The target is an antibiotic biosynthesis monooxygenase from Pseudomonadota.

Target sequence: MTHLIAIAATARAKANRSEELGAAFMALVAPSRAEPGSIVYELHRSTQDADLWMVYEVWASQEAFDAHLATAHLQAFLGRAPELVEGDIDIQPFVPLTRAP

Starting nanobody, numbered sequentially along the chain: EVQLAESGGGLVEPGGSLRLSCAASGRDSSIYIMGWGRQAPGKQRELVATISRDGRTIYVDSVKGRFTISRDNAKNTVYLQMNSLKPEDTAVYYCNAIATGYDRSLKFSWGQGTQVTVSS

The two are predicted to dock like this:
Amino acid sequence: MTHLIAIAATARAKANRSEELGAAFMALVAPSRAEPGSIVYELHRSTQDADLWMVYEVWASQEAFDAHLATAHLQAFLGRAPELVEGDIDIQPFVPLTRAP
Amino acid sequence: EVQLAESGGGLVEPGGSLRLSCAASGRDSSIYIMGWGRQAPGKQRELVATISRDGRTIYVDSVKGRFTISRDNAKNTVYLQMNSLKPEDTAVYYCNAIATGYDRSLKFSWGQGTQVTVSS
């Protein structure tokens, strides 16, 4: 029995790069939602810190999330991250407790 | 925290070959994805190849058939065999990894880069 995987992926933009980081994130949304096993893929911007961005994701399985990390569209985004993102992109996994499989 | 150390770059003639290595070290961690990106002068960094823990590989079209990615899970090392090199392959090549960090979150990291120059 596979379990759903929820992901909170958080990134902080470098100085003066927040709009560009947001556009780069926005470009991921449609291709990511089209992947097999994508259940939720939603981009967010912090109301308290305009440089802080978060993607909330739900994947049908660990395998689906692993495949997402290897896609061309995510890899293209990750190639731009050193110019747009301050520090690391934080990726925290969760088990959804209230969402049915 | 995972530390990534690239090696194997250099100057090579068109048509030649190079083999890049990237060793991951640091705290105890589980490495899910390893890969290579590159950045030529004046261009955005692009991903070149990735390899998952179970050996699944992806290549950007411009290197398919010429480059081969592999990994040695026991040594936490990823390799990029680059054959039939062309001047347009000239770039700084960066290793990357997705691994668990100290706080049990997944972290994406880049190495410091190694220069590859293809020139006659």

All structures here are computed, and the effect of each edit is inferred from the modelled interface rather than measured.

## Mutant 1

How does p.Leu106Thr/p.Phe108Leu, in the nanobody's CDR3, affect the starting design?

Prediction: It is expected to weaken binding. Originally, Leu106 packs against target Phe65 and Ile91 and forms a backbone hydrogen bond with Ile91, while Phe108 rests on target Leu78. The mutant has no reliable modelled pose. Short, polar threonine may suit this hydrophobic surface poorly, but the edits cannot be judged separately. The starting design remains the current lead.

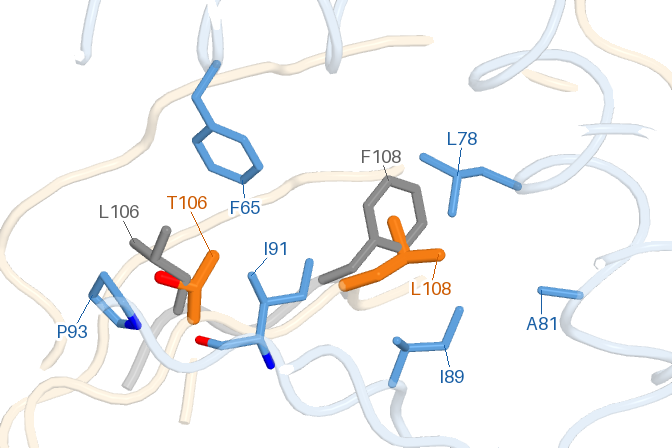
p.Leu106Thr/p.Phe108Leu near target Phe65, Leu78 and Ile91, with old side chains gray, new ones orange and target residues blue. Dashes in these pictures mark polar contacts in a single prediction; some don't hold up in repeat predictions, and the text doesn't count them.

## Mutant 2

What follows from p.Ser105His/p.Leu106Met, also in CDR3?

Prediction: The modelled interface improves. Ser105 hydrogen-bonds to target Asp90 and touches Gln92, whereas histidine packs against and hydrogen-bonds to both. Met106 keeps leucine's contacts and also reaches target Pro93. Both longer side chains seem to cover more of this target strand, though neither can take sole credit. This mutant becomes the current lead.

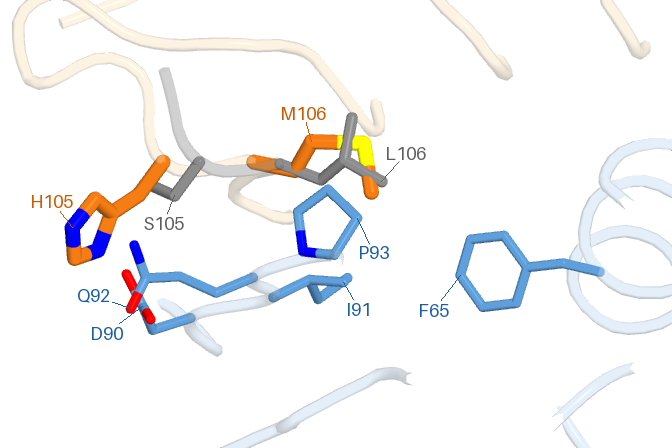
p.Ser105His/p.Leu106Met with target Phe65, Asp90, Ile91, Gln92 and Pro93.

## Mutant 3

How does the current lead respond to p.His105Ser/p.Phe108Arg?

Prediction: Binding is predicted to be much weaker, and no dependable pose emerges. In the lead, His105 engages target Asp90 and Gln92, while Phe108 packs on target Leu78 and Ile89 and pairs with the Ile89 backbone. Serine was compatible with a pose in the starting design, so a charge among hydrophobic residues is the likelier problem, although this pair does not isolate it.

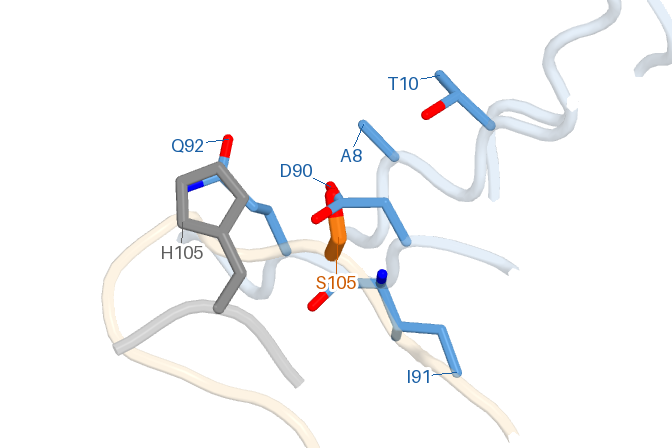
p.His105Ser near target Asp90, Ile91 and Gln92, with the mutant laid onto the earlier design's pose.

## Mutant 4

What is the effect of p.Arg56Asn/p.Lys107Arg, in CDR2 and CDR3?

Prediction: The pair is predicted to be neutral. Arg56 has no stable target contact in this lead, and neither does asparagine. Arg107 still packs on target Asp88 but lacks lysine's salt bridge to Asp90. Meanwhile, the nanobody's Asp103 no longer sits close to that like-charged Asp90, so loss and relief may cancel. The current lead is unchanged.

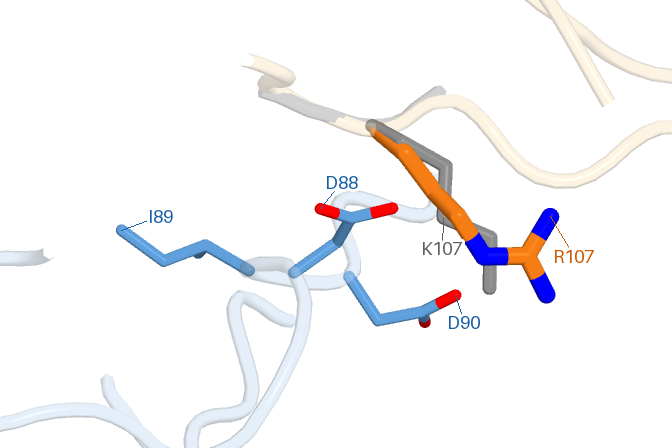
p.Lys107Arg beside target Asp88, Ile89 and Asp90.

## Mutant 5

What does p.Thr50Ala do in CDR2?

Prediction: Modelled binding stays about the same. Thr50 packs against target Gln75 and hydrogen-bonds to it. Alanine, lacking a hydroxyl, keeps only the packing, which suggests that the hydrogen bond contributes little. The edit is not carried forward.

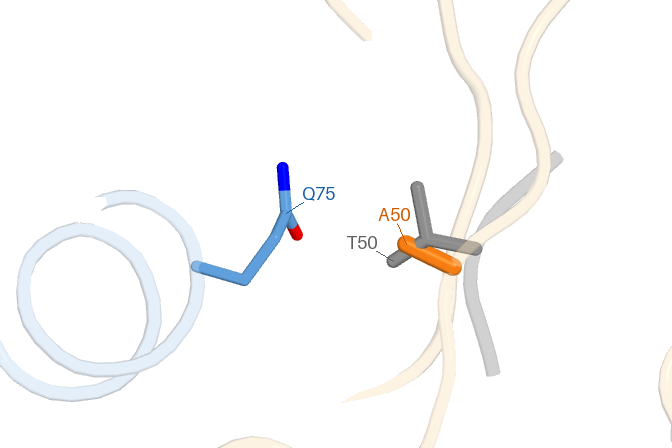
p.Thr50Ala next to target Gln75.

## Mutant 6

How does another CDR2 edit, p.Ile58Val, fare?

Prediction: It is predicted to be neutral. Isoleucine and valine both rest on Ala70 in a target helix, so isoleucine's extra carbon appears dispensable. The current lead keeps Ile58.

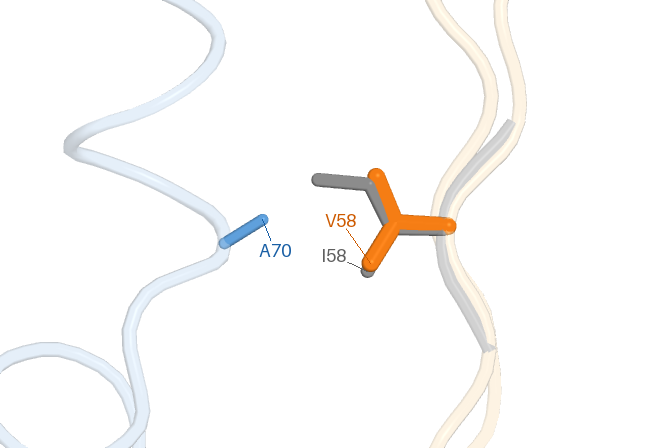
p.Ile58Val by target Ala70, with the old binder laid onto the new pose.

## Mutant 7

What happens with p.Phe108Ser in CDR3?

Prediction: The modelled interface deteriorates. Phe108 packs on target Leu78 and Ile89 and makes a backbone hydrogen bond to Ile89. Serine loses that bond and only grazes target Leu78, Asp88 and Ile89. It is probably too small and polar to cover this hydrophobic patch, and the lead stands.

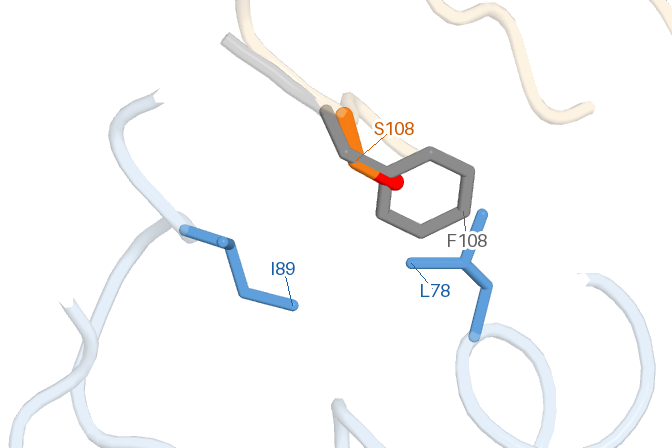
p.Phe108Ser with target Leu78 and Ile89.

## Mutant 8

What does p.Ile33Tyr, in CDR1, do to the current lead?

Prediction: The mutant is predicted to bind more tightly. Ile33 packs on target Leu69, and tyrosine keeps that contact while extending to Asp66 on the same helix. A broad ring with a polar tip plausibly suits a surface where hydrophobic and acidic residues meet. The current lead now carries Tyr33, His105 and Met106.

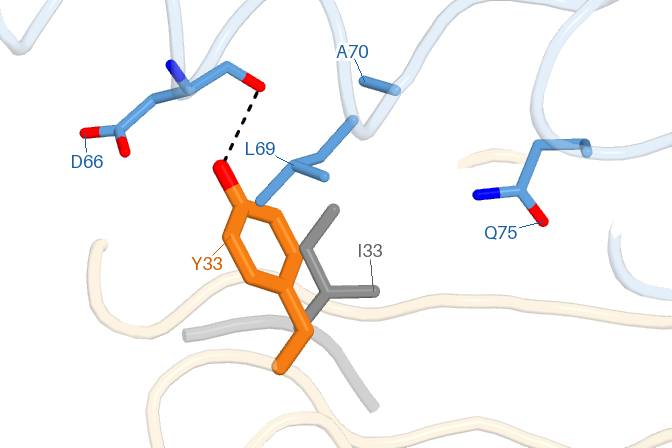
p.Ile33Tyr among target Asp66, Leu69, Ala70 and Gln75.

## Mutant 9

What results from p.Tyr33Ala/p.His105Ser, in CDR1 and CDR3?

Prediction: These edits are predicted to impair binding. Where Tyr33 lay against target Asp66 and Leu69, alanine scarcely reaches Leu69. Ser105 keeps a hydrogen bond to target Asp90 but gives up histidine's packing there and its contacts with Gln92. Both edits shrink the contact surface, so either or both may be responsible. Neither is kept.

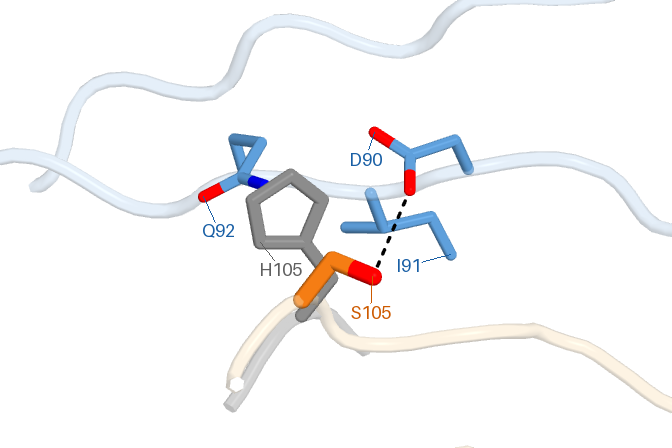
p.His105Ser alongside target Asp90, Ile91 and Gln92.

## Mutant 10

How does p.Phe108Gln affect the current lead?

Prediction: It is predicted to be deleterious. Glutamine still packs on target Leu78, but phenylalanine's backbone hydrogen bond to target Ile89 disappears, as does the bond from neighbouring Ser109 to target Asp88. A polar amide may sit poorly on this patch and unsettle the adjoining CDR3 backbone. Phe108 stays.

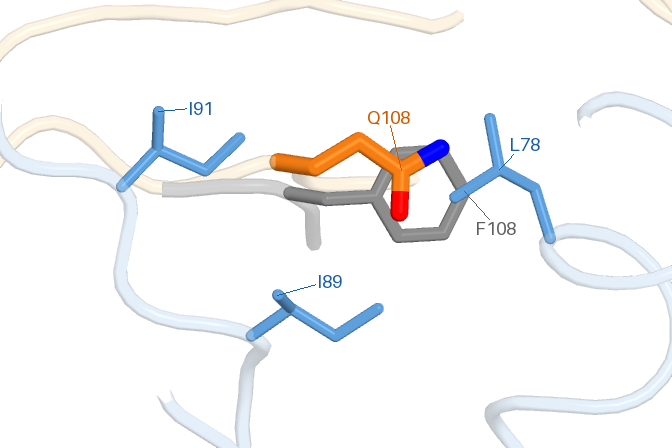
p.Phe108Gln with target Leu78, Ile89 and Ile91.

## Mutant 11

What comes of p.Phe108Leu in the same lead?

Prediction: It is predicted to strengthen binding greatly. Phe108 packs only on target Leu78 here, whereas leucine nestles against Leu78, Ile89 and Ile91 and retains the backbone bond to Ile89. Elsewhere, the nanobody's Val2 gains a backbone hydrogen bond to target Asp88, Arg45 bonds to the backbone of target Leu78, and Asn96 packs on that leucine. Ile58 loses contact with target Ala70.

A compact, branched side chain seems to fit better than a flat ring, letting the nanobody settle differently. This casts suspicion on Thr106 in mutant 1, though the background differed. Leu108 joins the current lead.

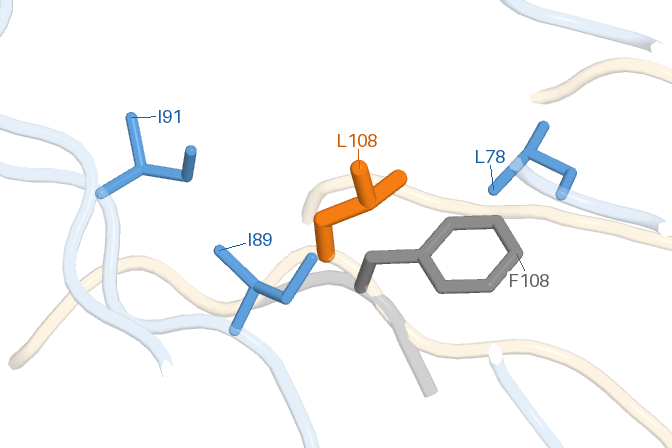
p.Phe108Leu with target Leu78, Ile89 and Ile91.

## Mutant 12

What is the outcome of p.Arg56Tyr in CDR2?

Prediction: The modelled interface deteriorates sharply. In this lead, Arg56 forms a salt bridge with target Asp66, while uncharged tyrosine finds no lasting contact. The bond from the nanobody's Arg45 to target Leu78 and the packing of Trp110 on target Asp88 are also lost. Asparagine was tolerated in mutant 4, when Arg56 had no stable partner, so the charge may matter only in a pose that allows the bridge. Arg56 is retained.

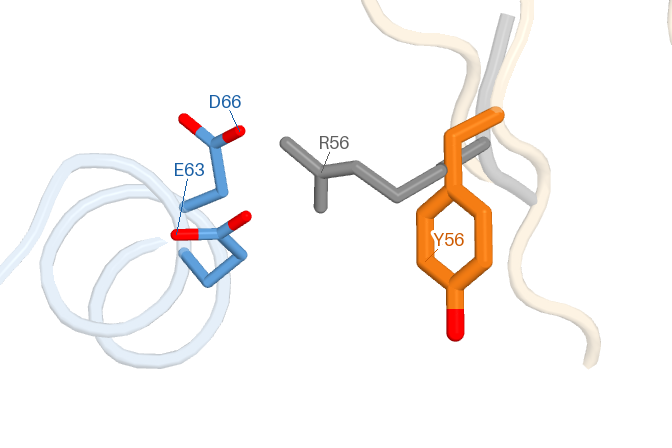
p.Arg56Tyr near target Glu63 and Asp66.

## Mutant 13

How does p.Ser52Arg/p.Leu108Glu, in CDR2 and CDR3, fare?

Prediction: The mutant is predicted to bind far more weakly, with no trustworthy pose. In the lead, Ser52 only brushes target Asp66, while Leu108 lies against target Leu78, Ile89 and Ile91. Burying glutamate there would probably be costly, but bulky Arg52 could contribute too. Both edits are dropped.

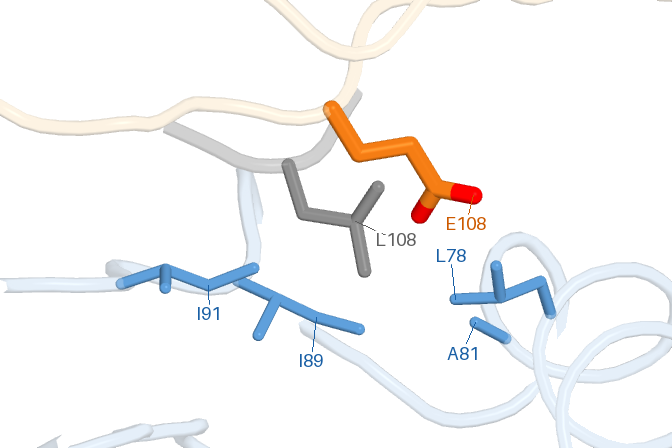
p.Leu108Glu among target Leu78, Ala81, Ile89 and Ile91.

## Mutant 14

What does p.Ser109Asp do in CDR3?

Prediction: It is predicted to impair binding severely. Ser109 hydrogen-bonds to target Asp88, and with aspartate the complex cannot be placed with confidence. The edit replaces a hydrogen-bond donor with a negative charge beside an acidic residue, making repulsion a likely explanation. The lead keeps Ser109.

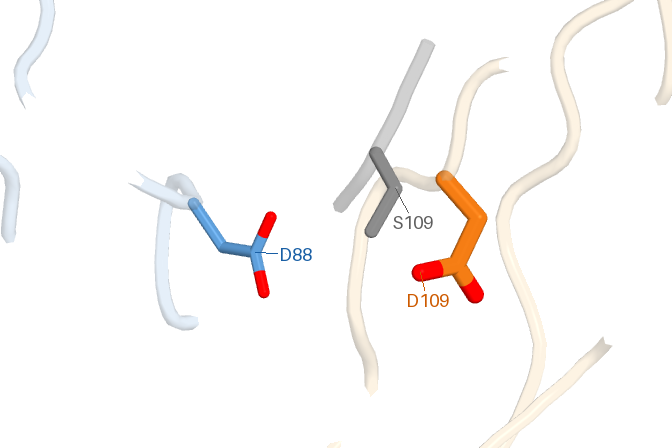
p.Ser109Asp next to target Asp88.

## Mutant 15

How does the current lead respond to p.Leu108Tyr?

Prediction: Binding is predicted to weaken. Tyrosine keeps leucine's packing on target Leu78 and Ile91 and the backbone bond to Ile89, but no longer packs against Ile89. The nanobody's Arg45 also loses its bond to the target Leu78 backbone. As with phenylalanine, a ring appears to fit less snugly than leucine, which stays.

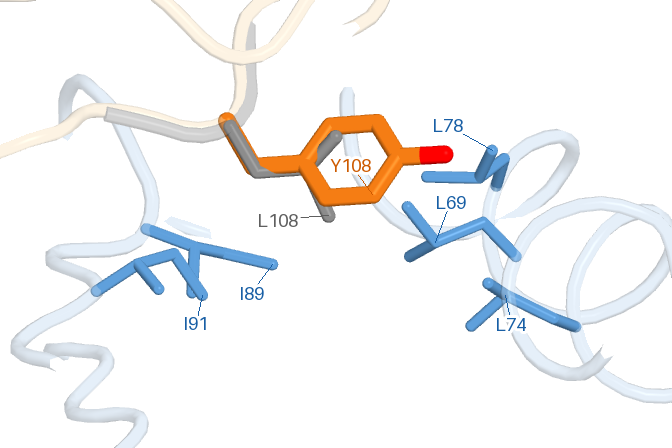
p.Leu108Tyr with target Leu69, Leu74, Leu78, Ile89 and Ile91.

## Mutant 16

What follows from p.Tyr32Ser/p.Leu108Arg, in CDR1 and CDR3?

Prediction: The pair is predicted to be strongly deleterious and yields no reliable pose. In the lead, Tyr32 packs against and hydrogen-bonds to target Gln62, and Leu108 covers target Leu78, Ile89 and Ile91. Serine may be too short to reach Gln62, and arginine brings charge to a hydrophobic site, but their effects cannot be separated. Neither is adopted.

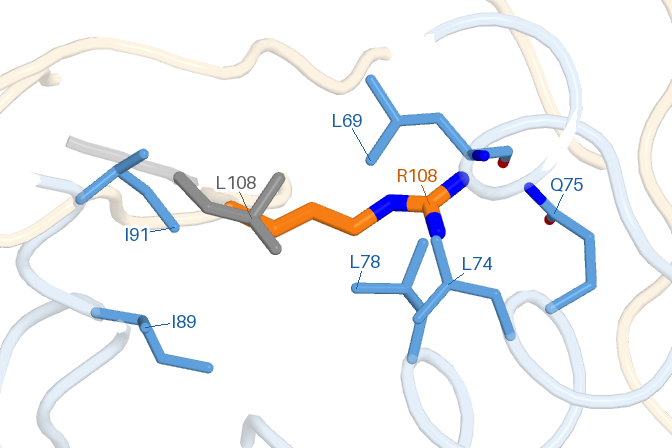
p.Leu108Arg near target Leu78, Ile89 and Ile91, with the mutant laid onto the earlier design's pose.

## What the predictions favor

The best design overall is mutant 11, which carries p.Ile33Tyr/p.Ser105His/p.Leu106Met/p.Phe108Leu. It is predicted to bind much more tightly than the starting design, although confidence in its modelled interface is only moderate.

Final sequence: EVQLAESGGGLVEPGGSLRLSCAASGRDSSIYYMGWGRQAPGKQRELVATISRDGRTIYVDSVKGRFTISRDNAKNTVYLQMNSLKPEDTAVYYCNAIATGYDRHMKLSWGQGTQVTVSS

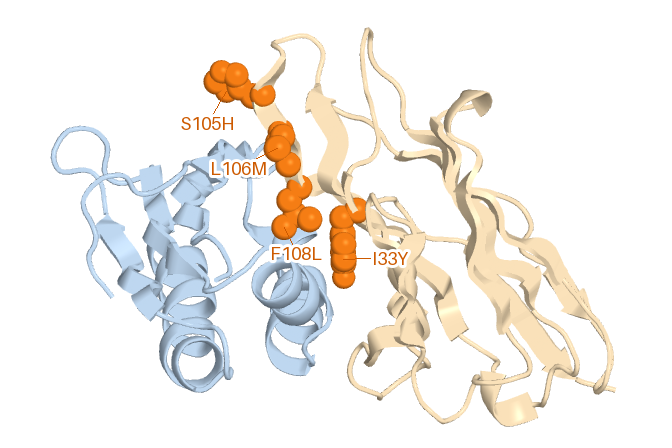
The whole final complex, with the target pale blue, the binder pale orange and side chains that differ from the start as orange spheres.

The predictions favor a CDR3 that pairs its backbone with target Ile89 and Ile91 and places a compact hydrophobic side chain among target Leu78, Ile89 and Ile91. Leucine at nanobody position 108 does this best of the residues tried, ahead of aromatic and polar alternatives. Nearby, the models favor histidine at 105 against target Asp90 and Gln92 together with methionine at 106 against Ile91 and Pro93, a benefit seen only as a pair. Target Asp88 is well served by a small, neutral hydrogen-bond donor at nanobody position 109.

Along the target helix bearing Asp66 and Leu69, the predictions favor tyrosine at nanobody position 33 and, in the final pose, arginine at 56 to pair with Asp66. Nanobody positions 50 and 58 tolerated modest trimming in an earlier lead.

The changes to avoid are an acid facing target Asp88, tyrosine in place of the bridging Arg56, and polar side chains at nanobody position 108. Charge at 108 also looks unfavorable: every such mutant lacks a reliable pose, although each carries a second edit.